# Editing a nanobody against a cold-shock protein

The target is a cold-shock protein from Gammaproteobacteria, a member of a family known for binding single-stranded nucleic acids.

Target sequence: MERLTGKVKWFNDAKGLGFIKREEDSDVFVHYKSIACDGHKTLRKGQAVSFCLSDTDFGLQAIEVQIEKEAQLAASVSH

The binder is a 113-residue nanobody, which starts as: EVQLVESGGGVVQPGGSLRLSCVASRITVSEHDMAWYRQTPGNQRDWLATIGPGGETYYADSVKGRFTVSRDNAKNTVYLQMNSLRPEDTALYYCRDLDDGYWGQGTLVTVSS

In silico complex, binder last:
């Protein structure tokens, strides 16, 4: 499935929900259960992320959300 | 069963204002993240604004500065004040309970000269 990129617009840690800002399209909802990480499933404002869209008639949600800033930083350090 | 009932839609001229209401039942709006979305034919519903339990508000860039989300806890009602309306704001407007995923039936806003 096509992966999209965006930045976290806001995320409510207590409830595990928030929105991701997209470059060319409307903001998309994200639930903490859709964050693809091993530890605490949380996001912070400004984090670069990649994700897939869950295509429903009643709304878009981000799924398989990955934090790209951490991966980018880790790769940069490795050089 | 949670019910969200939107009202206040109508026909307005460009530059005009409308205030939408979303009356909730079976939930307390001051305990949930409540949001407004809109939808044009053939498109997905676009998020516009959210008001959280602490009164914190968030807006999509396309409406920031023109739309204001608020609530009246005594009436268990969420509002969307829409100012400086443009033809591209023409859409079906929905209230959503983000905590539980429930949607209202929508209220139509038409901005036309």
């Amino acid at each position: 499935m096509e992966r999209l990129t965006g930045k976290v617009k806001w995320f409510n840690d207590a409830k595990g929900l928030g929105f991701i800002k997209r470059e060319e399209d409307s903001d998309v909802f994200v639930h903490y259960k859709s964050i693809a990480c091993d530890g605490h499933k949380t996001l912070r404002k400004g984090q670069a992320v990649s994700f897939c869209l869950s295509d429903t008639d009643f709304g878009l949600q981000a799924i398989e959300v990955q934090i790209e800033k951490e991966a980018q930083l880790a790769a940069s350090v490795s050089h | 069963e949670v019910q969200l009932v939107e009202s206040g839609g109508g026909v307005v001229q460009p530059g005009g204002s409308l205030r939408l209401s979303c009356v909730a039942s079976r939930i307390t709006v001051s305990e949930h993240d409540m949001a407004w979305y809109r939808q044009t034919p053939g498109n997905q519903r676009d998020w516009l604004a959210t008001i959280g339990p602490g009164g914190e508000t968030y807006y999509a860039d396309s409406v920031k500065g023109r739309f204001t989300v608020s609530r009246d806890n005594a009436k268990n009602t969420v509002y969307l004040q829409m100012n400086s309306l443009r033809p591209e704001d023409t859409a079906l407007y929905y209230c959503r309970d983000l905590d539980d995923g429930y949607w209202g039936q929508g209220t139509l806003v038409t901005v036309s000269s």

The site lies mostly on the target's β-strands, where Trp10, Leu17, Phe19 and Phe29 offer a hydrophobic surface alongside polar Lys9, Asn12, Lys21 and Asp55. Loops add Lys15, Ser26, Asp27 and Phe58. Numbering is sequential along each chain and follows no antibody scheme.

All structures and changes in binding described here are computed, not measured. Each step makes an edit to the working design, the best so far. The starting nanobody has no reliable modelled pose on the target.

## Step 1: L98G

Does L98G, in CDR3, cost us anything in binding?

Prediction: Yes, binding weakens. Neither version can be placed reliably on the target, so no contact explains the cost of removing the leucine side chain. Leu98 stays.

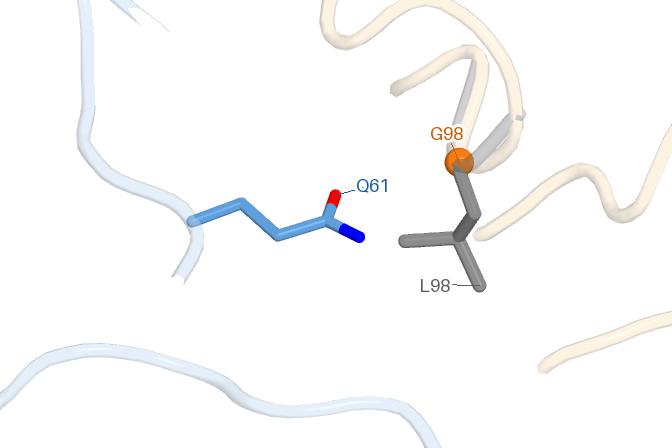
L98G near target Gln61, with the old binder laid onto the new pose; the old side chain is gray, the new one orange and the target's residues blue. Only one of the repeated predictions is pictured each time, with dashes for its possible hydrogen bonds; the text follows the consensus of the predictions, so the two can differ.

## Step 2: T50L

Is binding lost with T50L, in CDR2?

Prediction: Yes, binding declines. Leucine is larger than threonine and lacks its hydroxyl, but with both poses uncertain, the cause remains open. Thr50 stays.

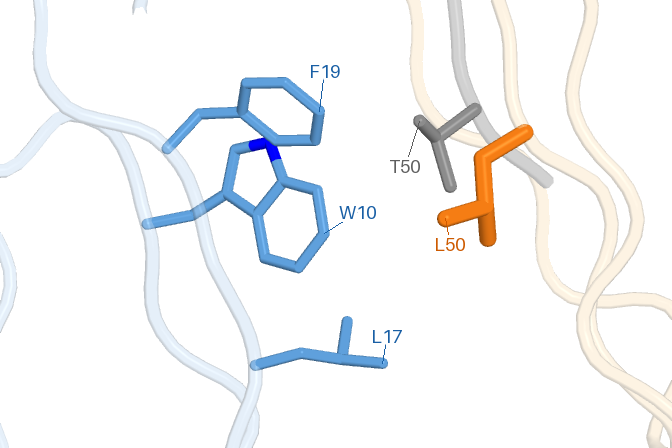
T50L with target Trp10, Leu17 and Phe19.

## Step 3: Y58H

Which better describes the CDR2 variant Y58H: a stronger binder than the working design, or a weaker one?

Prediction: A stronger binder. A defined pose emerges, with binder His58 resting against target Trp10. The smaller imidazole ring may fit beside the tryptophan more readily than tyrosine does. Y58H joins the working design.

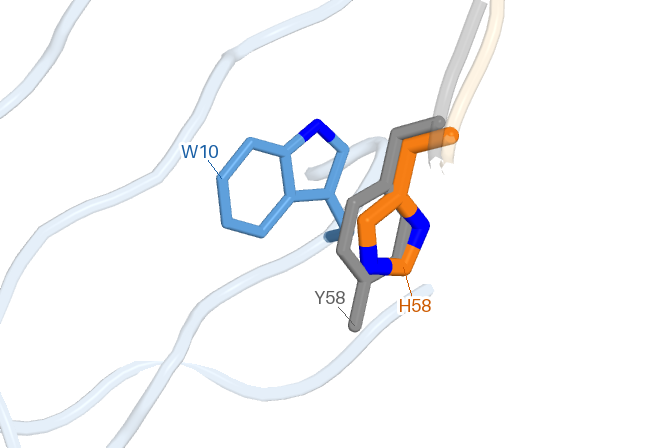
Y58H with target Trp10.

## Step 4: D100E

How does D100E, in CDR3, look for binding?

Prediction: Unremarkable, with binding about unchanged. Binder Asp100 only grazes target Phe58, and the longer glutamate makes no lasting contact. Keeping the same charge at such a peripheral position probably alters little. Asp100 is retained.

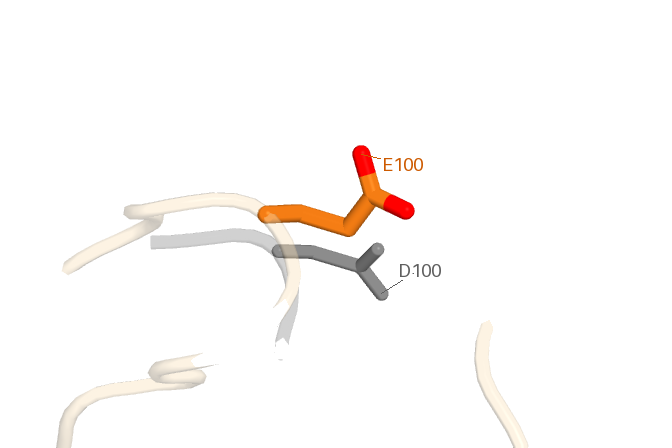
D100E, with no target residue close enough to draw.

## Step 5: H58Q

Is it true, as a colleague thinks, that the CDR2 variant H58Q binds more poorly than the working design?

Prediction: Yes, it binds more poorly. Binder His58 lies against target Trp10, whereas glutamine leaves the pose uncertain. Glutamine can mimic some of histidine's hydrogen bonding, so the flat ring may be what is missed. His58 stays.

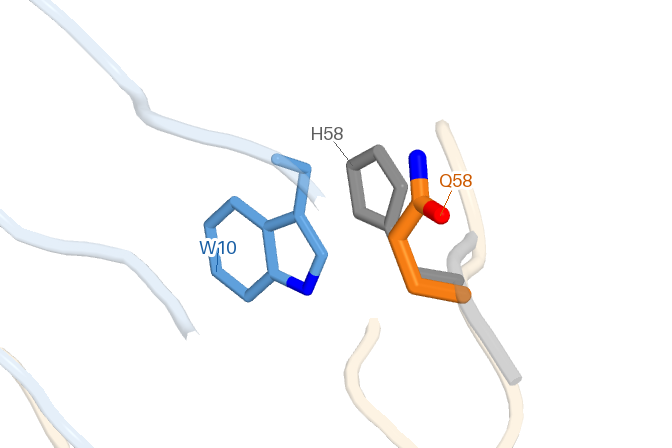
H58Q with target Trp10.

## Step 6: Y59F

Does Y59F, in CDR2, cost any binding?

Prediction: No real cost; binding holds. Binder Tyr59 makes a backbone hydrogen bond with target Lys9, while phenylalanine only brushes that residue. Neither this bond nor the tyrosine hydroxyl appears decisive. With no gain, the working design keeps Tyr59.

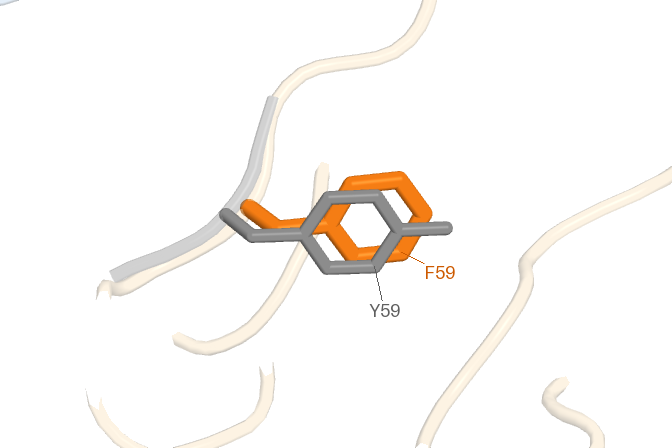
Y59F, with no target residue near enough to show.

## Step 7: G52E

Is binding lost with G52E, in CDR2?

Prediction: No, it is gained. Binder Gly52 has no consistent contact, but glutamate reaches target Trp10 and Asn12. Elsewhere, framework Gln44 gains a hydrogen bond to target Asp55. Glutamate plausibly suits this mixed surface by offering methylene groups to the ring and a polar tip to the amide. G52E is carried forward alongside Y58H.

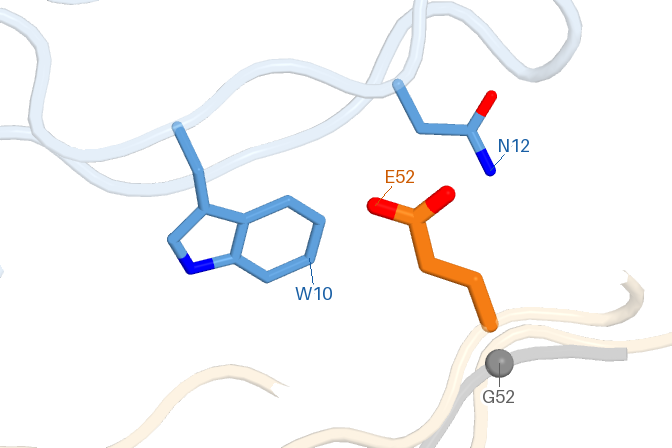
G52E with target Trp10 and Asn12.

## Step 8: H58S

Is the CDR2 variant H58S a stronger binder than the working design, or a weaker one?

Prediction: A much weaker one. Replacing the histidine that meets target Trp10 leaves no dependable pose. Serine is probably too short to reach the tryptophan and, like glutamine, has no ring to lay against it. His58 stays.

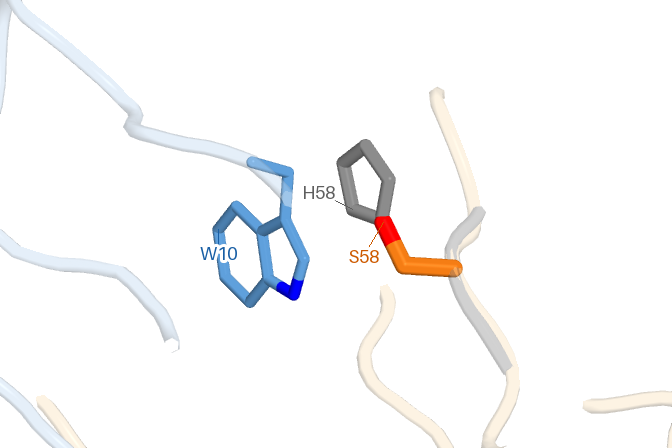
H58S with target Trp10, the variant laid onto the earlier design's pose.

## Step 9: E52F

How does E52F, in CDR2, look for binding?

Prediction: Poor; binding deteriorates sharply. Binder Glu52 sits against target Trp10 and Asn12, but the phenylalanine variant cannot be placed with confidence. A rigid, nonpolar ring may be a bad match for this partly polar spot. Glu52 stays.

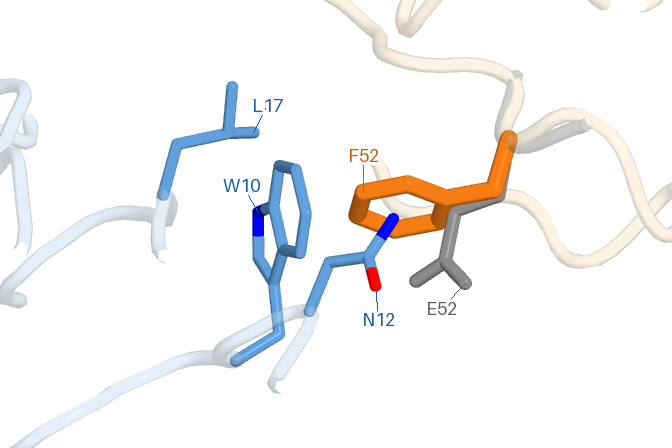
E52F with target Trp10, Asn12 and Leu17, the variant laid onto the earlier design's pose.

## Step 10: L98F

A colleague expects L98F, in CDR3, to weaken binding. Does it?

Prediction: Yes, by a large margin. Binder Leu98 nestles among target Leu17, Phe19 and Phe29, and with phenylalanine the pose becomes uncertain. Both side chains are hydrophobic, which suggests that size and shape matter on this patch. Leu98 stays.

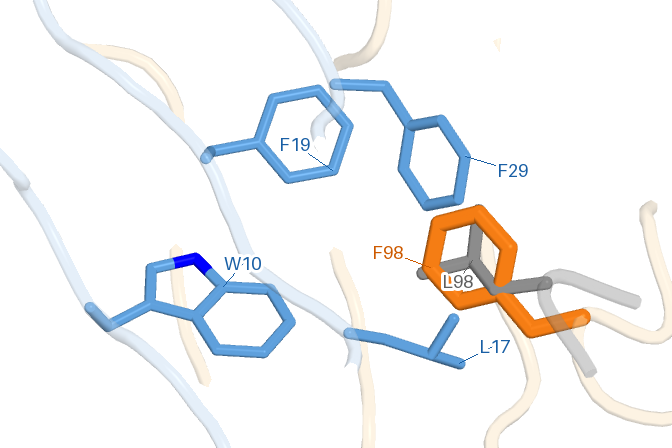
L98F with target Trp10, Leu17, Phe19 and Phe29.

## Step 11: H58Y

With binder Glu52 in place, does the CDR2 reversion H58Y cost us anything?

Prediction: Yes, a great deal of binding is lost. Histidine contacts target Trp10, while tyrosine again gives no settled pose. A ring alone is apparently not enough, and tyrosine's may be too large. His58 stays.

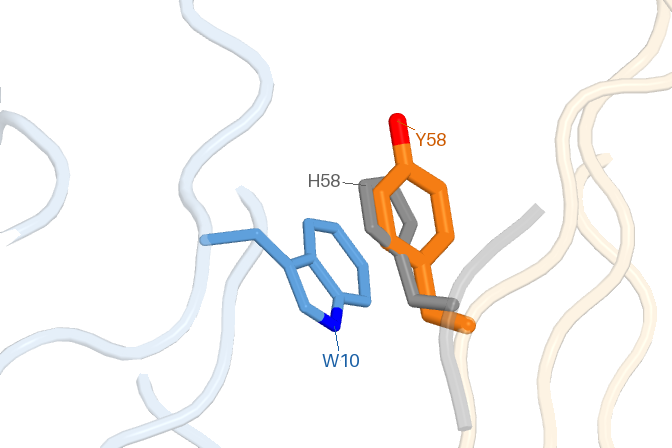
H58Y with target Trp10.

## Step 12: T50I

Is binding lost with T50I, in CDR2?

Prediction: Yes, binding declines steeply. Binder Thr50 touches target Trp10, and the isoleucine variant has no clear placement. Isoleucine preserves threonine's β-branching, so the added bulk or the missing hydroxyl is the likelier cause. Thr50 stays.

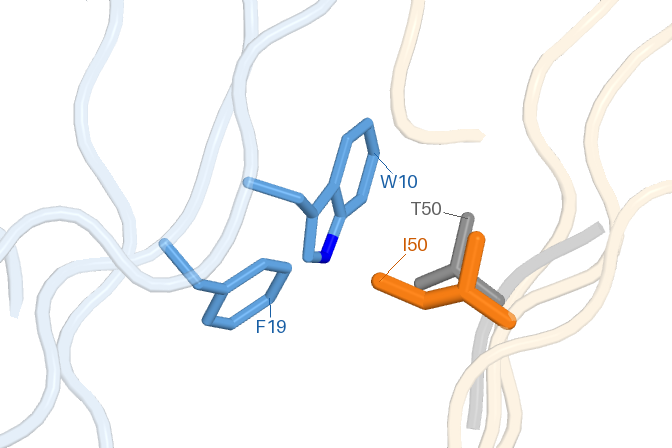
T50I with target Trp10 and Phe19.

## Step 13: Y59V

Which better describes the CDR2 variant Y59V: stronger than the working design, or weaker?

Prediction: Far weaker. The backbone hydrogen bond to target Lys9 gives way to a glancing contact. Binder Trp47 and Glu52 come away from target Trp10, and binder Gln44 loses its hydrogen bond to target Asp55, although binder Asp33 gains a salt bridge with target Lys15.

Y59F also gives up the backbone bond, without a predicted penalty, so the aromatic ring may be what matters, perhaps by bracing neighbouring binder residues. Tyr59 stays.

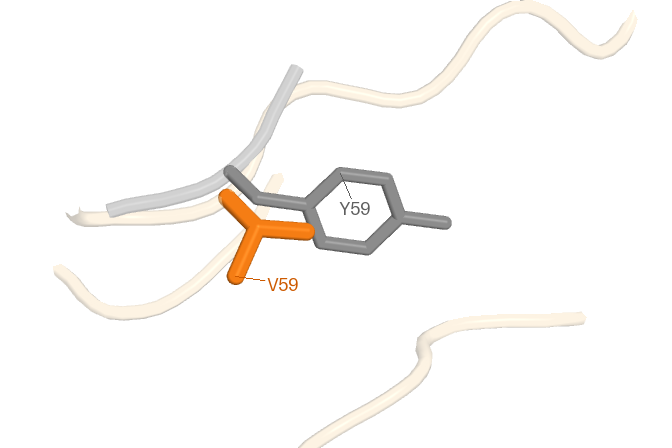
Y59V, with no target residue close enough to draw.

## Step 14: T50L

How does T50L look for binding now that CDR2 carries Glu52 and His58?

Prediction: Poor; binding deteriorates greatly. With threonine against target Trp10 the pose is well defined, and with leucine it is not. As with isoleucine, a larger, purely nonpolar side chain seems ill suited here. Thr50 stays.

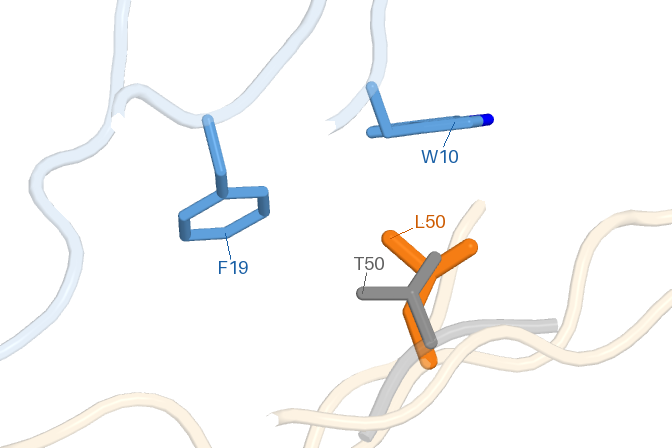
T50L with target Trp10 and Phe19.

## Step 15: D33N

Is it true, as a colleague suspects, that the CDR1 variant D33N binds more poorly than the working design?

Prediction: No, it binds far more strongly. Binder Asp33 lies against target Leu17 and hydrogen-bonds to target Asn12. Asparagine keeps the leucine contact but drops that bond, while binder Glu52 gains its own hydrogen bond to Asn12.

A neutral amide may be easier to bury beside leucine, and it may also relieve repulsion between two binder carboxylates near the same target residue. D33N joins the working design.

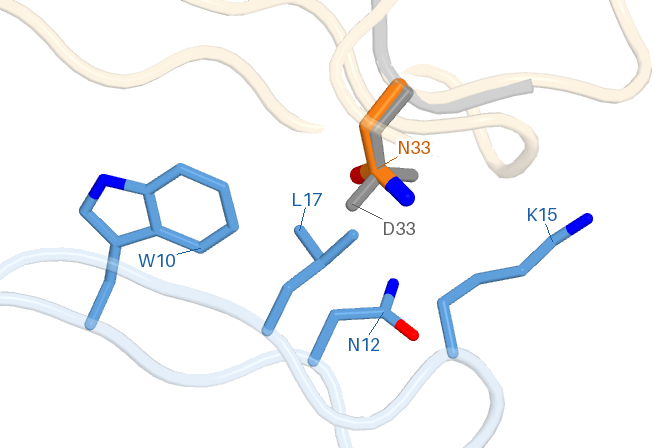
D33N with target Trp10, Asn12, Lys15 and Leu17.

## Step 16: H58Y

With binder Asn33 in place, does H58Y in CDR2 cost any binding?

Prediction: Yes, binding falls. This time the pose survives, and tyrosine meets target Trp10 as histidine does, so the contacts do not explain the gap. The rest of the interface may now cushion a less suitable ring. His58 stays.

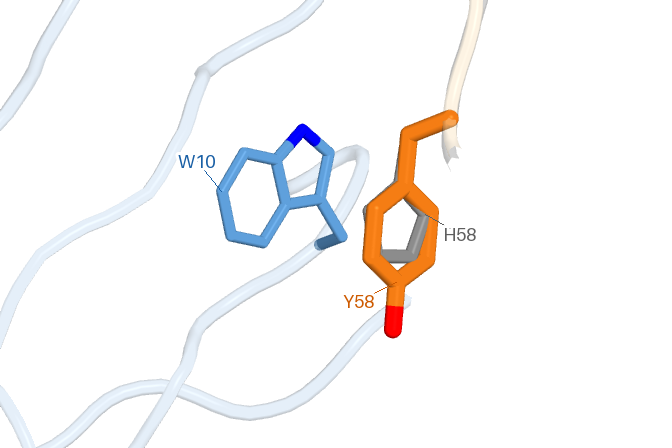
H58Y beside target Trp10.

## Step 17: R96Y

Is binding lost with R96Y, in CDR3?

Prediction: Yes, binding declines. Binder Arg96 lightly touches target Phe29 and Phe58, while tyrosine skims only Phe58. Such faint contacts explain little, though arginine's charge or flexibility could matter. Arg96 stays.

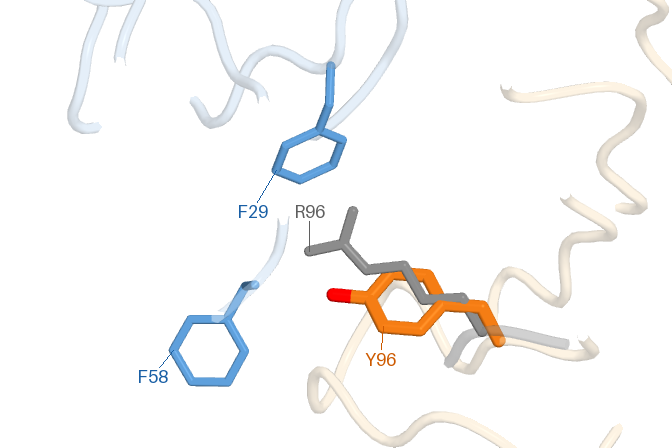
R96Y with target Phe29 and Phe58.

## Step 18: L98D

Does L98D, in CDR3, make a stronger binder or a weaker one?

Prediction: A weaker one. Binder Leu98 now contacts target Trp10, Leu17, Phe19 and Phe29, of which aspartate retains only Phe29. A small, charged group probably covers this hydrophobic patch poorly and is costly to strip of water. Leu98 stays.

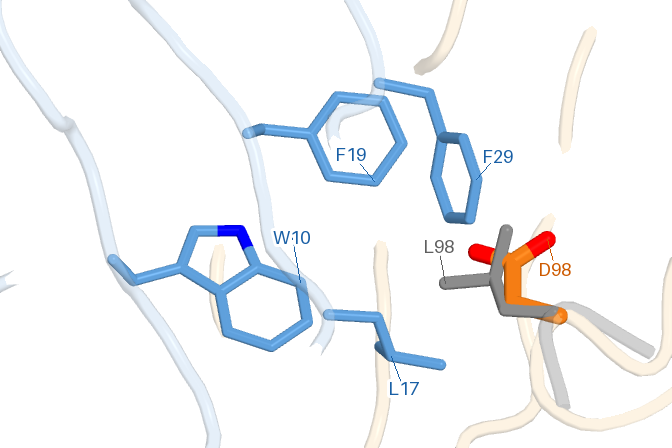
L98D with target Trp10, Leu17, Phe19 and Phe29.

## Step 19: N33F

How does N33F, in CDR1, look for binding?

Prediction: Poor; binding deteriorates. Binder Asn33 touches target Leu17, and phenylalanine extends to Trp10, Asn12 and Lys15 as well. However, binder Glu31 loses its backbone hydrogen bond to target Lys15, and binder Glu52 and Leu98 both lose touch with target Trp10. The ring seems to win its contacts by displacing its neighbours. Asn33 stays.

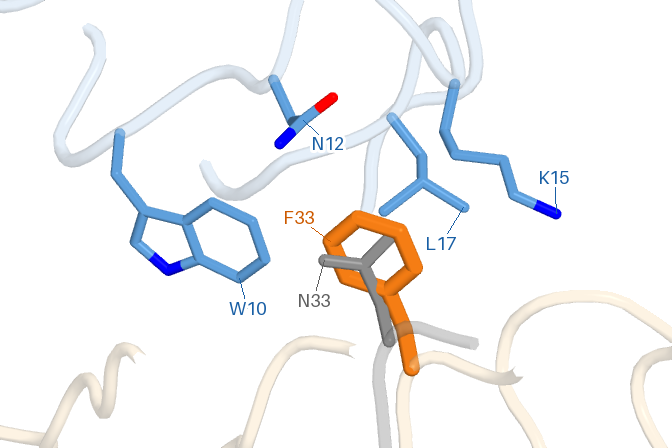
N33F with target Trp10, Asn12, Lys15 and Leu17.

## What this target wants from a binder

The best design overall combines D33N, G52E and Y58H: EVQLVESGGGVVQPGGSLRLSCVASRITVSEHNMAWYRQTPGNQRDWLATIEPGGETHYADSVKGRFTVSRDNAKNTVYLQMNSLRPEDTALYYCRDLDDGYWGQGTLVTVSS

It has a confidently modelled interface and is predicted to bind far better than the starting nanobody.

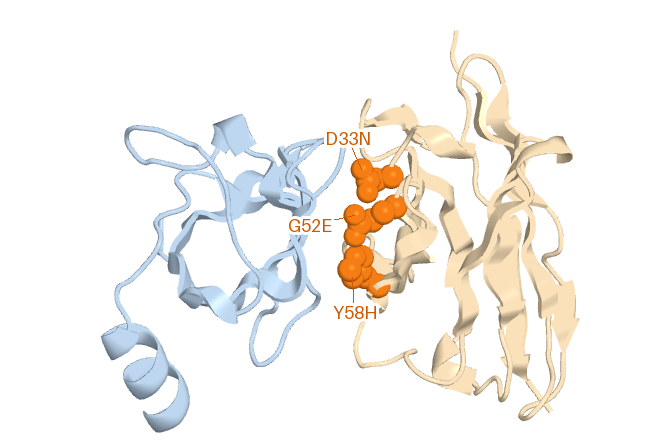
The whole final complex, with the target pale blue, the binder pale orange and the side chains that differ from the start as orange spheres.

The predictions favor surrounding target Trp10 with closely fitted CDR2 side chains: a small threonine at 50, a compact histidine ring at 58, and a flexible glutamate at 52 that also hydrogen-bonds to target Asn12. They favor leucine at binder position 98, spanning target Trp10, Leu17, Phe19 and Phe29, and a neutral asparagine at 33 beside target Leu17. Binder position 59 does best with an aromatic ring, 96 prefers arginine to tyrosine, and 100 accepts either acidic residue.

The framework extends the modelled interface, although no edit tests it. Binder Trp47 lies against target Lys9, Trp10, Phe19 and Asp27, binder Tyr37 against Phe19, and binder Trp103 against Phe58. Binder Gln44 and Asp46 hydrogen-bond to target Asp55 and Ser26, respectively. The target's lysines find acidic partners: Lys9 and Lys21 form salt bridges with framework Asp61, while Lys15 pairs with CDR3 Asp99 and shares a backbone hydrogen bond with CDR1 Glu31.

On the binder, the predictions argue against phenylalanine at 33, 52 or 98, leucine or isoleucine at 50, glycine or aspartate at 98, valine at 59, and tyrosine, glutamine or serine at 58. Aromatic as this site is, they favor moderate size and matched polarity over added hydrophobic bulk.